# A nanobody against a Deinococcus bis(5'-nucleosyl)-tetraphosphatase

The surface this nanobody covers on the symmetrical bis(5'-nucleosyl)-tetraphosphatase of Deinococcus is built from helices and an adjoining loop. Aromatic and aliphatic side chains lie side by side there, bordered by acidic ones.

Target sequence: MVKPRRFEHVLRVAELARDIALAGGLDAERAYLAGILHDVARDLPDHELLRLAPPECDIDSAHPLALHGRAGRTLLEHWGVTDRIILEAVEDHTTGPRAGNPVSACVYIADVSEPGRGVNDDIRALALTDLNAALSRAITSKVIYLQGRHIQVHPRTLQTYRTLQP

Starting nanobody: QVQLQESGGGLVQAGGSLRLSCAASGSFWNMIGMGWYRQAPGKQRELVAAIFGNGEIGYANSVKGRFTISRDNAANTVYLQMNSLKPEDTAVYYCNVIALGGGGELELYWGQGTQVTVSS

Backbone model:
């Protein structure tokens, strides 16, 4: 169950993801829906996150909140959702979109840049004109930030990073 | 197929109140969420309020404390009580619904809109 302040974040993400998709001629309806659903597992206790999304790496075991994208996908599948584009967007919103799913990219960018975050206004603006450039900037910035703090980058984030390299 | 019928719009003086209704009809088995959006002339559509299936409620900052969203599950109807109305609340108000279909597809439905005009 999502807390009230988290729900207002979710609504802002859904609206921004829709706007980014519209600007890019992408599936705005799916972007809105995926944004609404992206955090369904966010407030679950650690033991529920681990049950729904068994660790794939040491980072997942040490920081179970990293799992709420994968746990969210599991919850949606249990509810009966079958839309692969939306399921992937929810799953990948924590670590980065996979290639071939621009809806997931819209949700990822919206999550990190929605107006309530108070940061990443430049990434938000760029996404409205060039989603791929915005994604590359966001993922590169995340990798540089984590490495500069001596924090291991999640393997899935590294995979997204590699797909964005020239 | 789901149809949404908004009602309750109209002309009201500043400081007044209106209550919008959005009734859902058709084959509607599992509503994930319902909401109200508005669009003023020359502006982009904006979120006003939403209520999710788990009871979570969110409001735009511009309407907090003045507007209240509620739902009647038996009637498949969502309401927006609008108090202390201001001229800047003038817009067409749209309801929407997110539903889960029998085949597992998520579906987004929009109403036709109802005009709210707040005179100074």
């Amino acid at each position: 169950m999502v807390k009230p302040r988290r729900f207002e974040h979710v609504l802002r993400v859904a609206e921004l993801a829709r706007d980014i998709a519209l600007a890019g001629g992408l599936d705005a309806e799916r972007a809105y829906l995926a944004g609404i659903l992206h955090d369904v597992a966010r407030d679950l206790p650690d033991h529920e996150l681990l049950r729904l999304a068994p660790p794939e790496c040491d980072i997942d075991s040490a920081h179970p909140l990293a799992l709420h994208g994968r746990a969210g996908r599991t919850l949606l599948e249990h509810w009966g959702v079958t839309d692969r584009i939306i399921l992937e967007a929810v799953e990948d919103h924590t670590t980065g979109p996979r290639a071939g799913n621009p809806v997931s990219a819209c949700v990822y960018i919206a999550d990190v840049s929605e107006p309530g975050r108070g940061v990443n206004d430049d990434i938000r603006a760029l996404a409205l004109t060039d989603l791929n450039a915005a994604l590359s900037r966001a993922i590169t910035s995340k990798v540089i930030y984590l490495q500069g703090r001596h924090i291991q980058v999640h393997p899935r984030t590294l995979q997204t990073y590699r797909t964005l390299q020239p | 197929q789901v149809q949404l019928q908004e009602s309750g719009g109209g002309l009201v003086q500043a400081g007044g109140s209106l209550r919008l209704s959005c009734a859902a009809s058709g084959s509607f088995w599992n509503m994930i969420g319902m909401g109200w959006y508005r669009q003023a002339p020359g502006k982009q559509r904006e979120l006003v309020a939403a209520i999710f299936g788990n009871g979570e409620i969110g409001y735009a900052n511009s309407v907090k404390g003045r507007f209240t969203i509620s739902r009647d599950n038996a009637a498949n109807t969502v309401y927006l009580q609008m108090n202390s109305l201001k001229p800047e609340d003038t817009a067409v108000y749209y309801c929407n619904v997110i539903a889960l279909g029998g085949g597992g597809e998520l579906e987004l439905y929009w109403g036709q809109g109802t005009q709210v005009t707040v005179s100074s």

Residues are numbered sequentially along each chain, not by an antibody scheme. All structures and effects described here come from computation, and none has been measured. Each round mutates the running best and is compared with it.

## Round 1: Phe52 to Met

Changing Phe52 to Met in CDR2 makes the modelled interaction much stronger. Both side chains lie against the target's Phe7 and Ile36, so flexible methionine may simply fit this hydrophobic spot better than a rigid ring. The backbone of binder Gly104 also gains a hydrogen bond to target Thr82. This design becomes the running best.

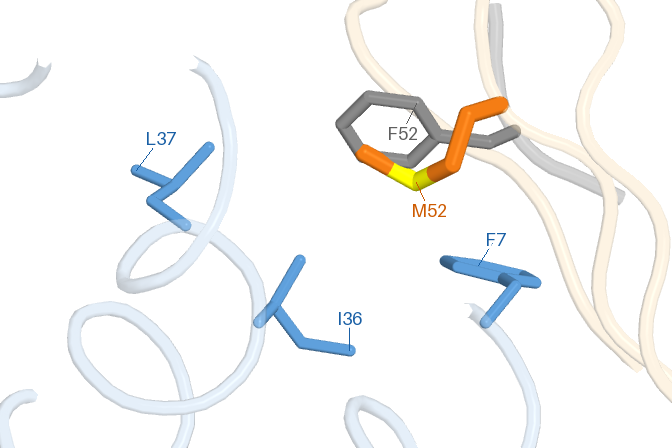
Phe52 to Met beside target Phe7, Ile36 and Leu37, with the old side chain gray, the new one orange and target residues blue. The close-ups each come from a single predicted structure, whose polar contacts are dashed; the description keeps to bonds found in a majority of the models.

## Round 2: Asn30 to Arg, Glu56 to Asp

With Asn30 to Arg in CDR1 and Glu56 to Asp in CDR2, predicted affinity increases. Asn30 has no lasting partner, whereas arginine reaches the target's Trp79. The shorter Asp56 still touches target Phe7 but no longer sits near the like charge of target Asp43. Either mutation could account for the gain, and both are carried forward.

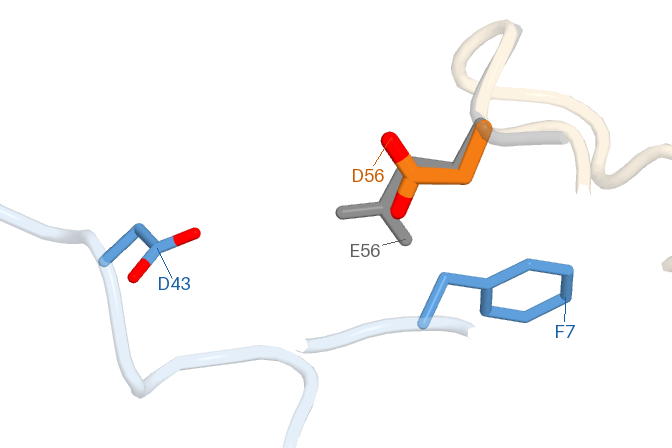
Glu56 to Asp, with target Phe7 and Asp43.

## Round 3: Leu100 to Asn

Leu100 to Asn in CDR3 gives a much poorer predicted binder. Leucine rests against the target's Trp79, Gly80 and Val81. Asparagine instead hydrogen-bonds to the backbone of Trp79 and Gly80, and binder Glu105 ends up near target Asp83, another acid. The new bonds apparently cannot repay the lost nonpolar contact, so Leu100 stays.

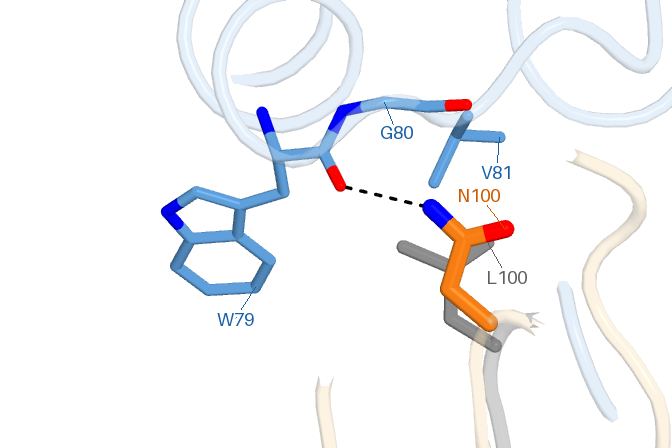
Leu100 to Asn, with target Trp79, Gly80 and Val81.

## Round 4: Arg30 to Thr, Gly104 to Asp

When Arg30 goes to Thr and CDR3's Gly104 to Asp, computed binding goes down sharply. The nanobody can no longer be placed reliably, so its new contacts are unknown. In the running best, Arg30 touches target Trp79 and the Gly104 backbone hydrogen-bonds to target Thr82. Disturbing either could be responsible.

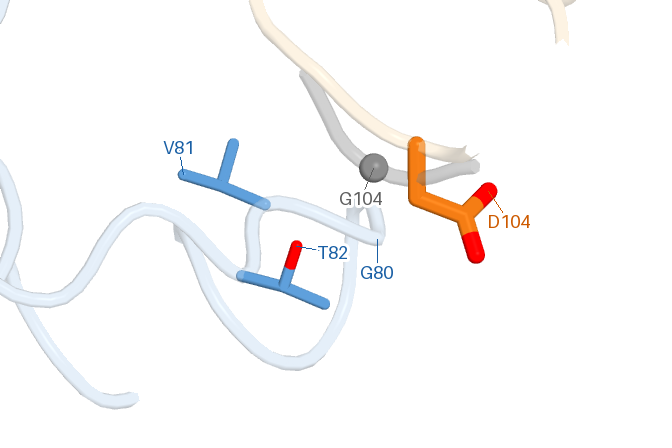
Gly104 to Asp, with target Gly80, Val81 and Thr82.

## Round 5: Ile32 to Thr, Leu108 to Asp

The predicted effect of Ile32 to Thr in CDR1 with Leu108 to Asp in CDR3 is strongly negative. Again no trustworthy complex emerges. Ile32 had touched target Trp79, and Leu108 target Glu29 and Tyr32. Both mutations reduce nonpolar surface, and aspartate might also repel Glu29.

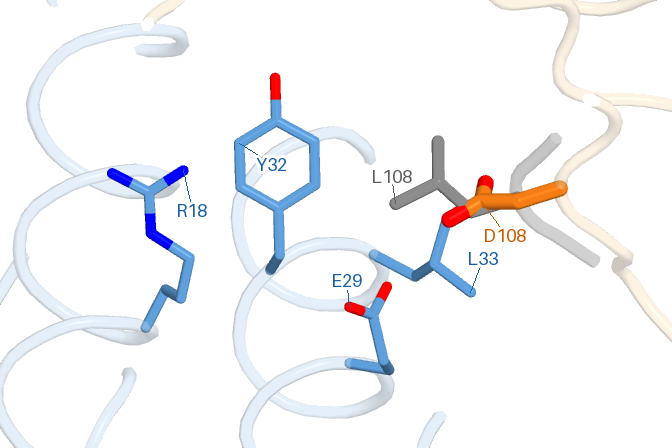
Leu108 to Asp, with target Arg18, Glu29, Tyr32 and Leu33.

## Round 6: Arg30 to Ser, Tyr59 to Arg

Pairing Arg30 to Ser with Tyr59 to Arg in CDR2 makes the modelled interaction weaker. Serine loses touch with target Trp79. Arg59 only grazes target Glu8, despite their opposite charges, and the backbone hydrogen bond Tyr59 made to it disappears. New contacts between binder Asp56 and target Val2 evidently do not compensate.

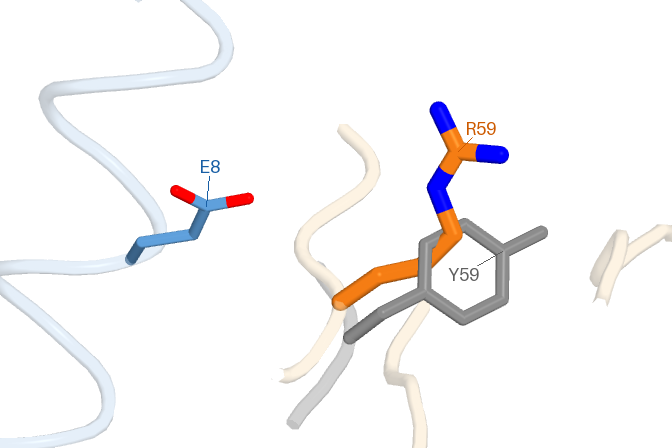
Tyr59 to Arg, with target Glu8.

## Round 7: Tyr59 to Arg, Gly104 to His

Predicted affinity decreases greatly with Tyr59 to Arg and Gly104 to His. Arg59 again gives up the bond to target Glu8. Histidine touches target Gly80 and bonds to its backbone, and binder Arg30 bonds to the backbone of target Trp79. However, binder positions 103 and 104 both lose their hydrogen bonds to target Thr82, which may explain the steeper fall than in round 6.

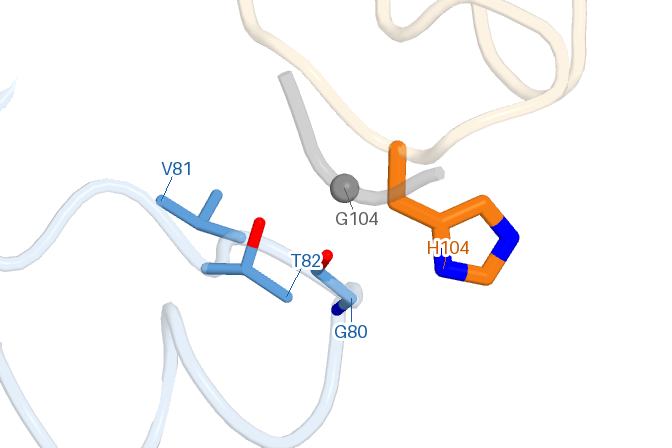
Gly104 to His, with target Gly80, Val81 and Thr82.

## Round 8: Gly104 to Val

Gly104 to Val alone yields a far poorer predicted binder. Valine merely brushes the target's Gly80 and Thr82, and the backbone bonds from binder positions 103 and 104 to Thr82 vanish again. Glycine probably allows a close approach or a backbone shape that side chains obstruct, which also fits rounds 4 and 7.

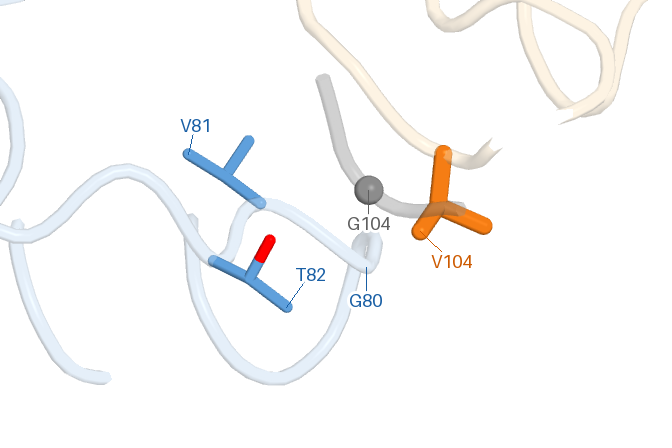
Gly104 to Val, with target Gly80, Val81 and Thr82.

## Round 9: Asp56 to Gln, Leu108 to Thr

Computed binding goes down steeply with Asp56 to Gln and Leu108 to Thr. Glutamine keeps target Phe7 and adds Val2. Threonine retains the backbone bond to target Glu29, adds a side-chain bond to it and touches target Leu33, but leaves target Tyr32. Losing leucine's cover of that ring is a plausible cost.

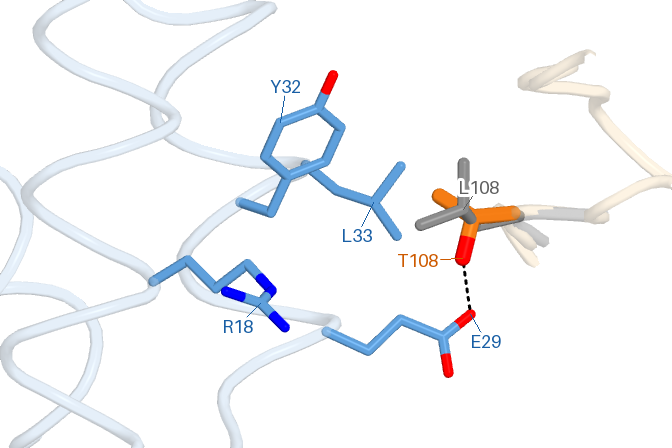
Leu108 to Thr, with target Arg18, Glu29, Tyr32 and Leu33.

## Round 10: Met52 to Tyr, Leu108 to Ser

Met52 to Tyr plus Leu108 to Ser has a large negative predicted effect. Tyrosine keeps the target's Phe7 and Ile36 and bonds to the Ile36 backbone, but restores a ring where round 1 favored methionine. Serine loses target Tyr32 and scarcely reaches Glu29. Both mutations may contribute.

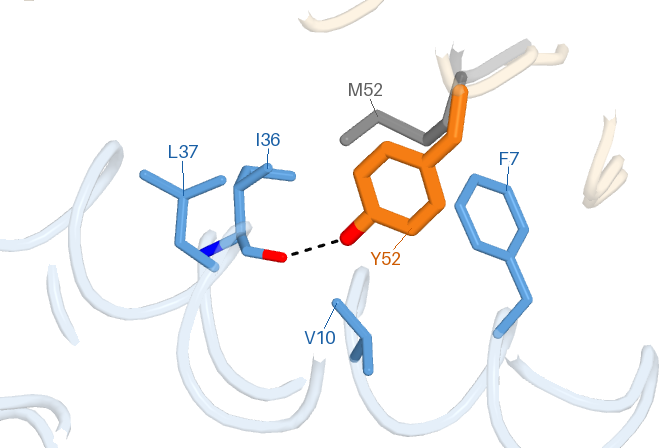
Met52 to Tyr, with target Phe7, Val10, Ile36 and Leu37.

## Round 11: Arg30 to Asn, Leu100 to Ile

After Arg30 to Asn and Leu100 to Ile, predicted affinity decreases. Asparagine makes only glancing contact with target Trp79, and binder Ile32 shifts from that ring to target Leu37. Ile100 keeps the target's Trp79 and Val81 but loses Gly80. Thinner coverage around Trp79 may underlie the decline.

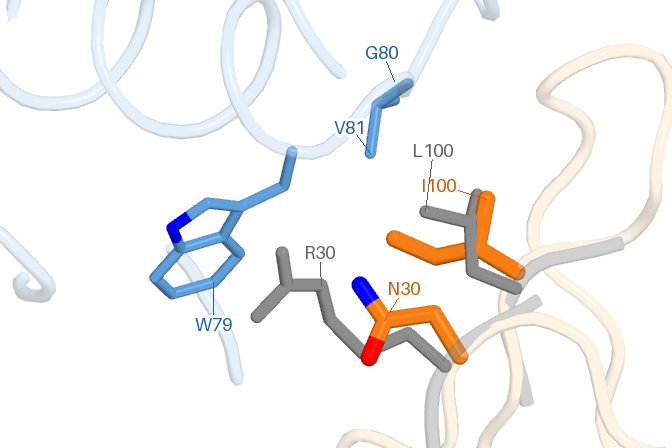
Leu100 to Ile and Arg30 to Asn, with target Trp79, Gly80 and Val81.

## Round 12: Asp56 to Gln

Asp56 to Gln on its own makes the modelled interaction weaker. The contacts do not explain why: both residues touch target Phe7, and a like-charge encounter between binder Arg45 and target Arg18 even disappears. The drop is smaller than in round 9, suggesting that Leu108 to Thr carried its own cost there.

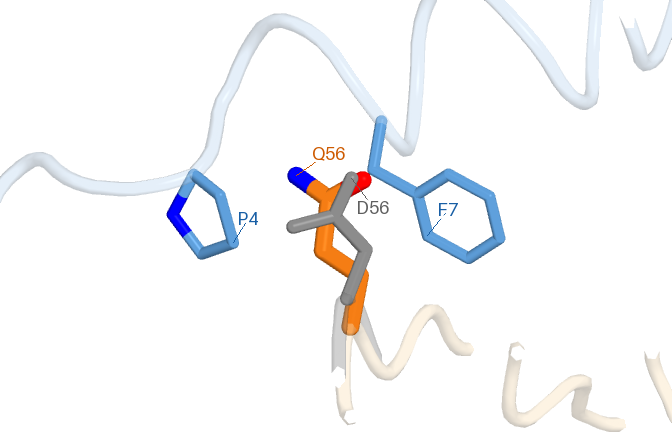
Asp56 to Gln, with target Pro4 and Phe7.

## Round 13: Gly102 to Arg

Gly102 to Arg in CDR3 leaves computed binding essentially unchanged. Neither residue makes persistent contact with the target, so this position probably faces solvent. The running best keeps its glycine.

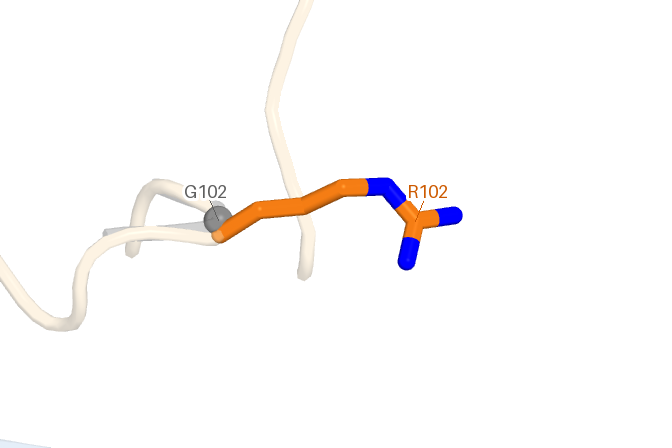
Gly102 to Arg, with no target residue near enough to be drawn.

## Round 14: Met52 to Tyr, Leu108 to Ile

Combining Met52 to Tyr with Leu108 to Ile produces a much poorer predicted binder. Tyrosine again meets target Phe7 and Ile36. Isoleucine keeps target Glu29 and Tyr32 and adds Leu33, but loses the backbone bond to Glu29. Binder Arg30, Asp56 and Leu106 gain contacts, so shape may matter more here than the amount of contact, though the two mutations cannot be separated.

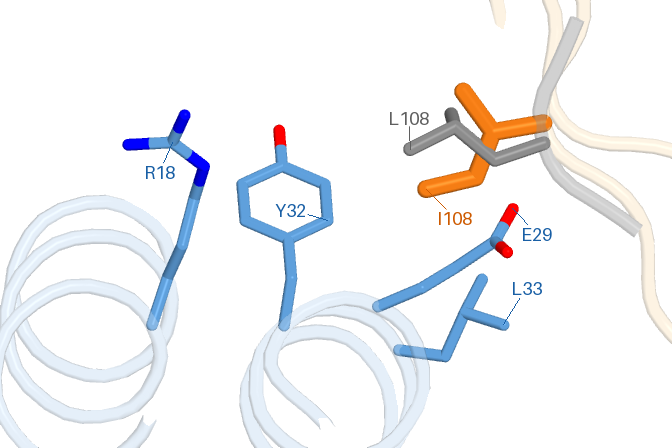
Leu108 to Ile, with target Arg18, Glu29, Tyr32 and Leu33.

## Round 15: Trp29 to Leu, Gly33 to Tyr

With Trp29 to Leu and Gly33 to Tyr, both in CDR1, computed binding goes up. Trp29 only skims target Trp79, and leucine has no stable partner. Gly33 has none either, but tyrosine settles against the target's Phe7, Leu11 and Ile36 and hydrogen-bonds to its Tyr32. Filling this space is the likelier cause, although it is not tested alone. Both mutations enter the running best.

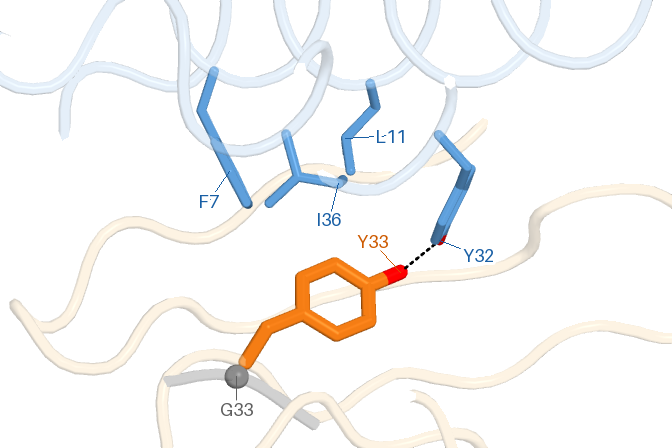
Gly33 to Tyr, with target Phe7, Leu11, Tyr32 and Ile36.

## Round 16: Asp56 to Val, Ile57 to Thr

The predicted effect of Asp56 to Val and Ile57 to Thr in CDR2 is negative. Valine touches target Phe7 as aspartate does. Ile57 lightly brushes target Val2, Pro4 and Phe7, and threonine only Phe7. These small differences offer no clear explanation, and neither mutation is kept.

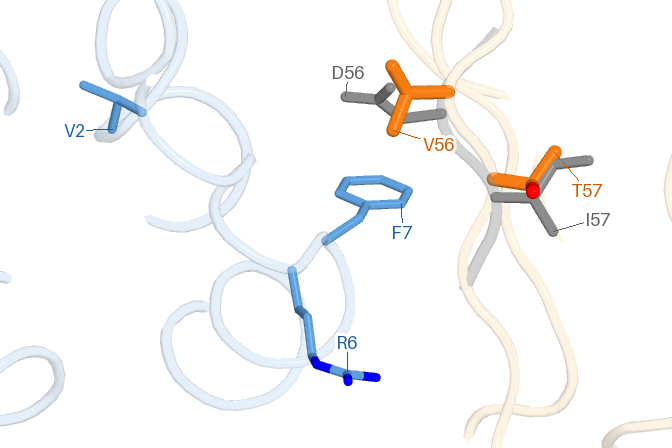
Asp56 to Val and Ile57 to Thr, with target Val2, Arg6 and Phe7.

## The resulting design

The best design overall comes from round 15 and carries Trp29 to Leu, Asn30 to Arg, Gly33 to Tyr, Phe52 to Met and Glu56 to Asp. It is a far better predicted binder than the start, with a confidently modelled interface.

Final nanobody: QVQLQESGGGLVQAGGSLRLSCAASGSFLRMIYMGWYRQAPGKQRELVAAIMGNGDIGYANSVKGRFTISRDNAANTVYLQMNSLKPEDTAVYYCNVIALGGGGELELYWGQGTQVTVSS

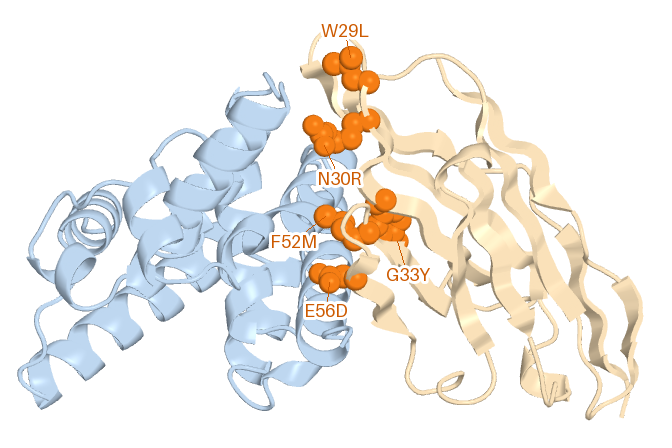
The final complex, with the target pale blue, the binder pale orange and side chains that differ from the start as orange spheres.

## What this target wants from a binder

The predictions favor well-fitted nonpolar cover of the target's Phe7, Leu11 and Ile36. Binder Met52 and probably Tyr33 supply it, alongside the untested Leu47, Ala50 and Ile98. At the edge, Asp56 fares better than glutamine. At target Trp79 and the adjoining loop, the favored design has Leu100, Ile32 and a long Arg30, though the last two are varied only in pairs.

The predictions also favor glycine at binder position 104, which with Gly103 lets the backbone bond to target Thr82, and leucine at 108 against target Glu29 and Tyr32. Every design replacing Leu108 fares much worse, albeit with a second mutation present.

The changes to avoid are a side chain at 104, a ring at 52, polar replacements for Leu100 or Leu108, and probably arginine at 59. On this surface, an added hydrogen bond does not appear to make up for lost hydrophobic fit.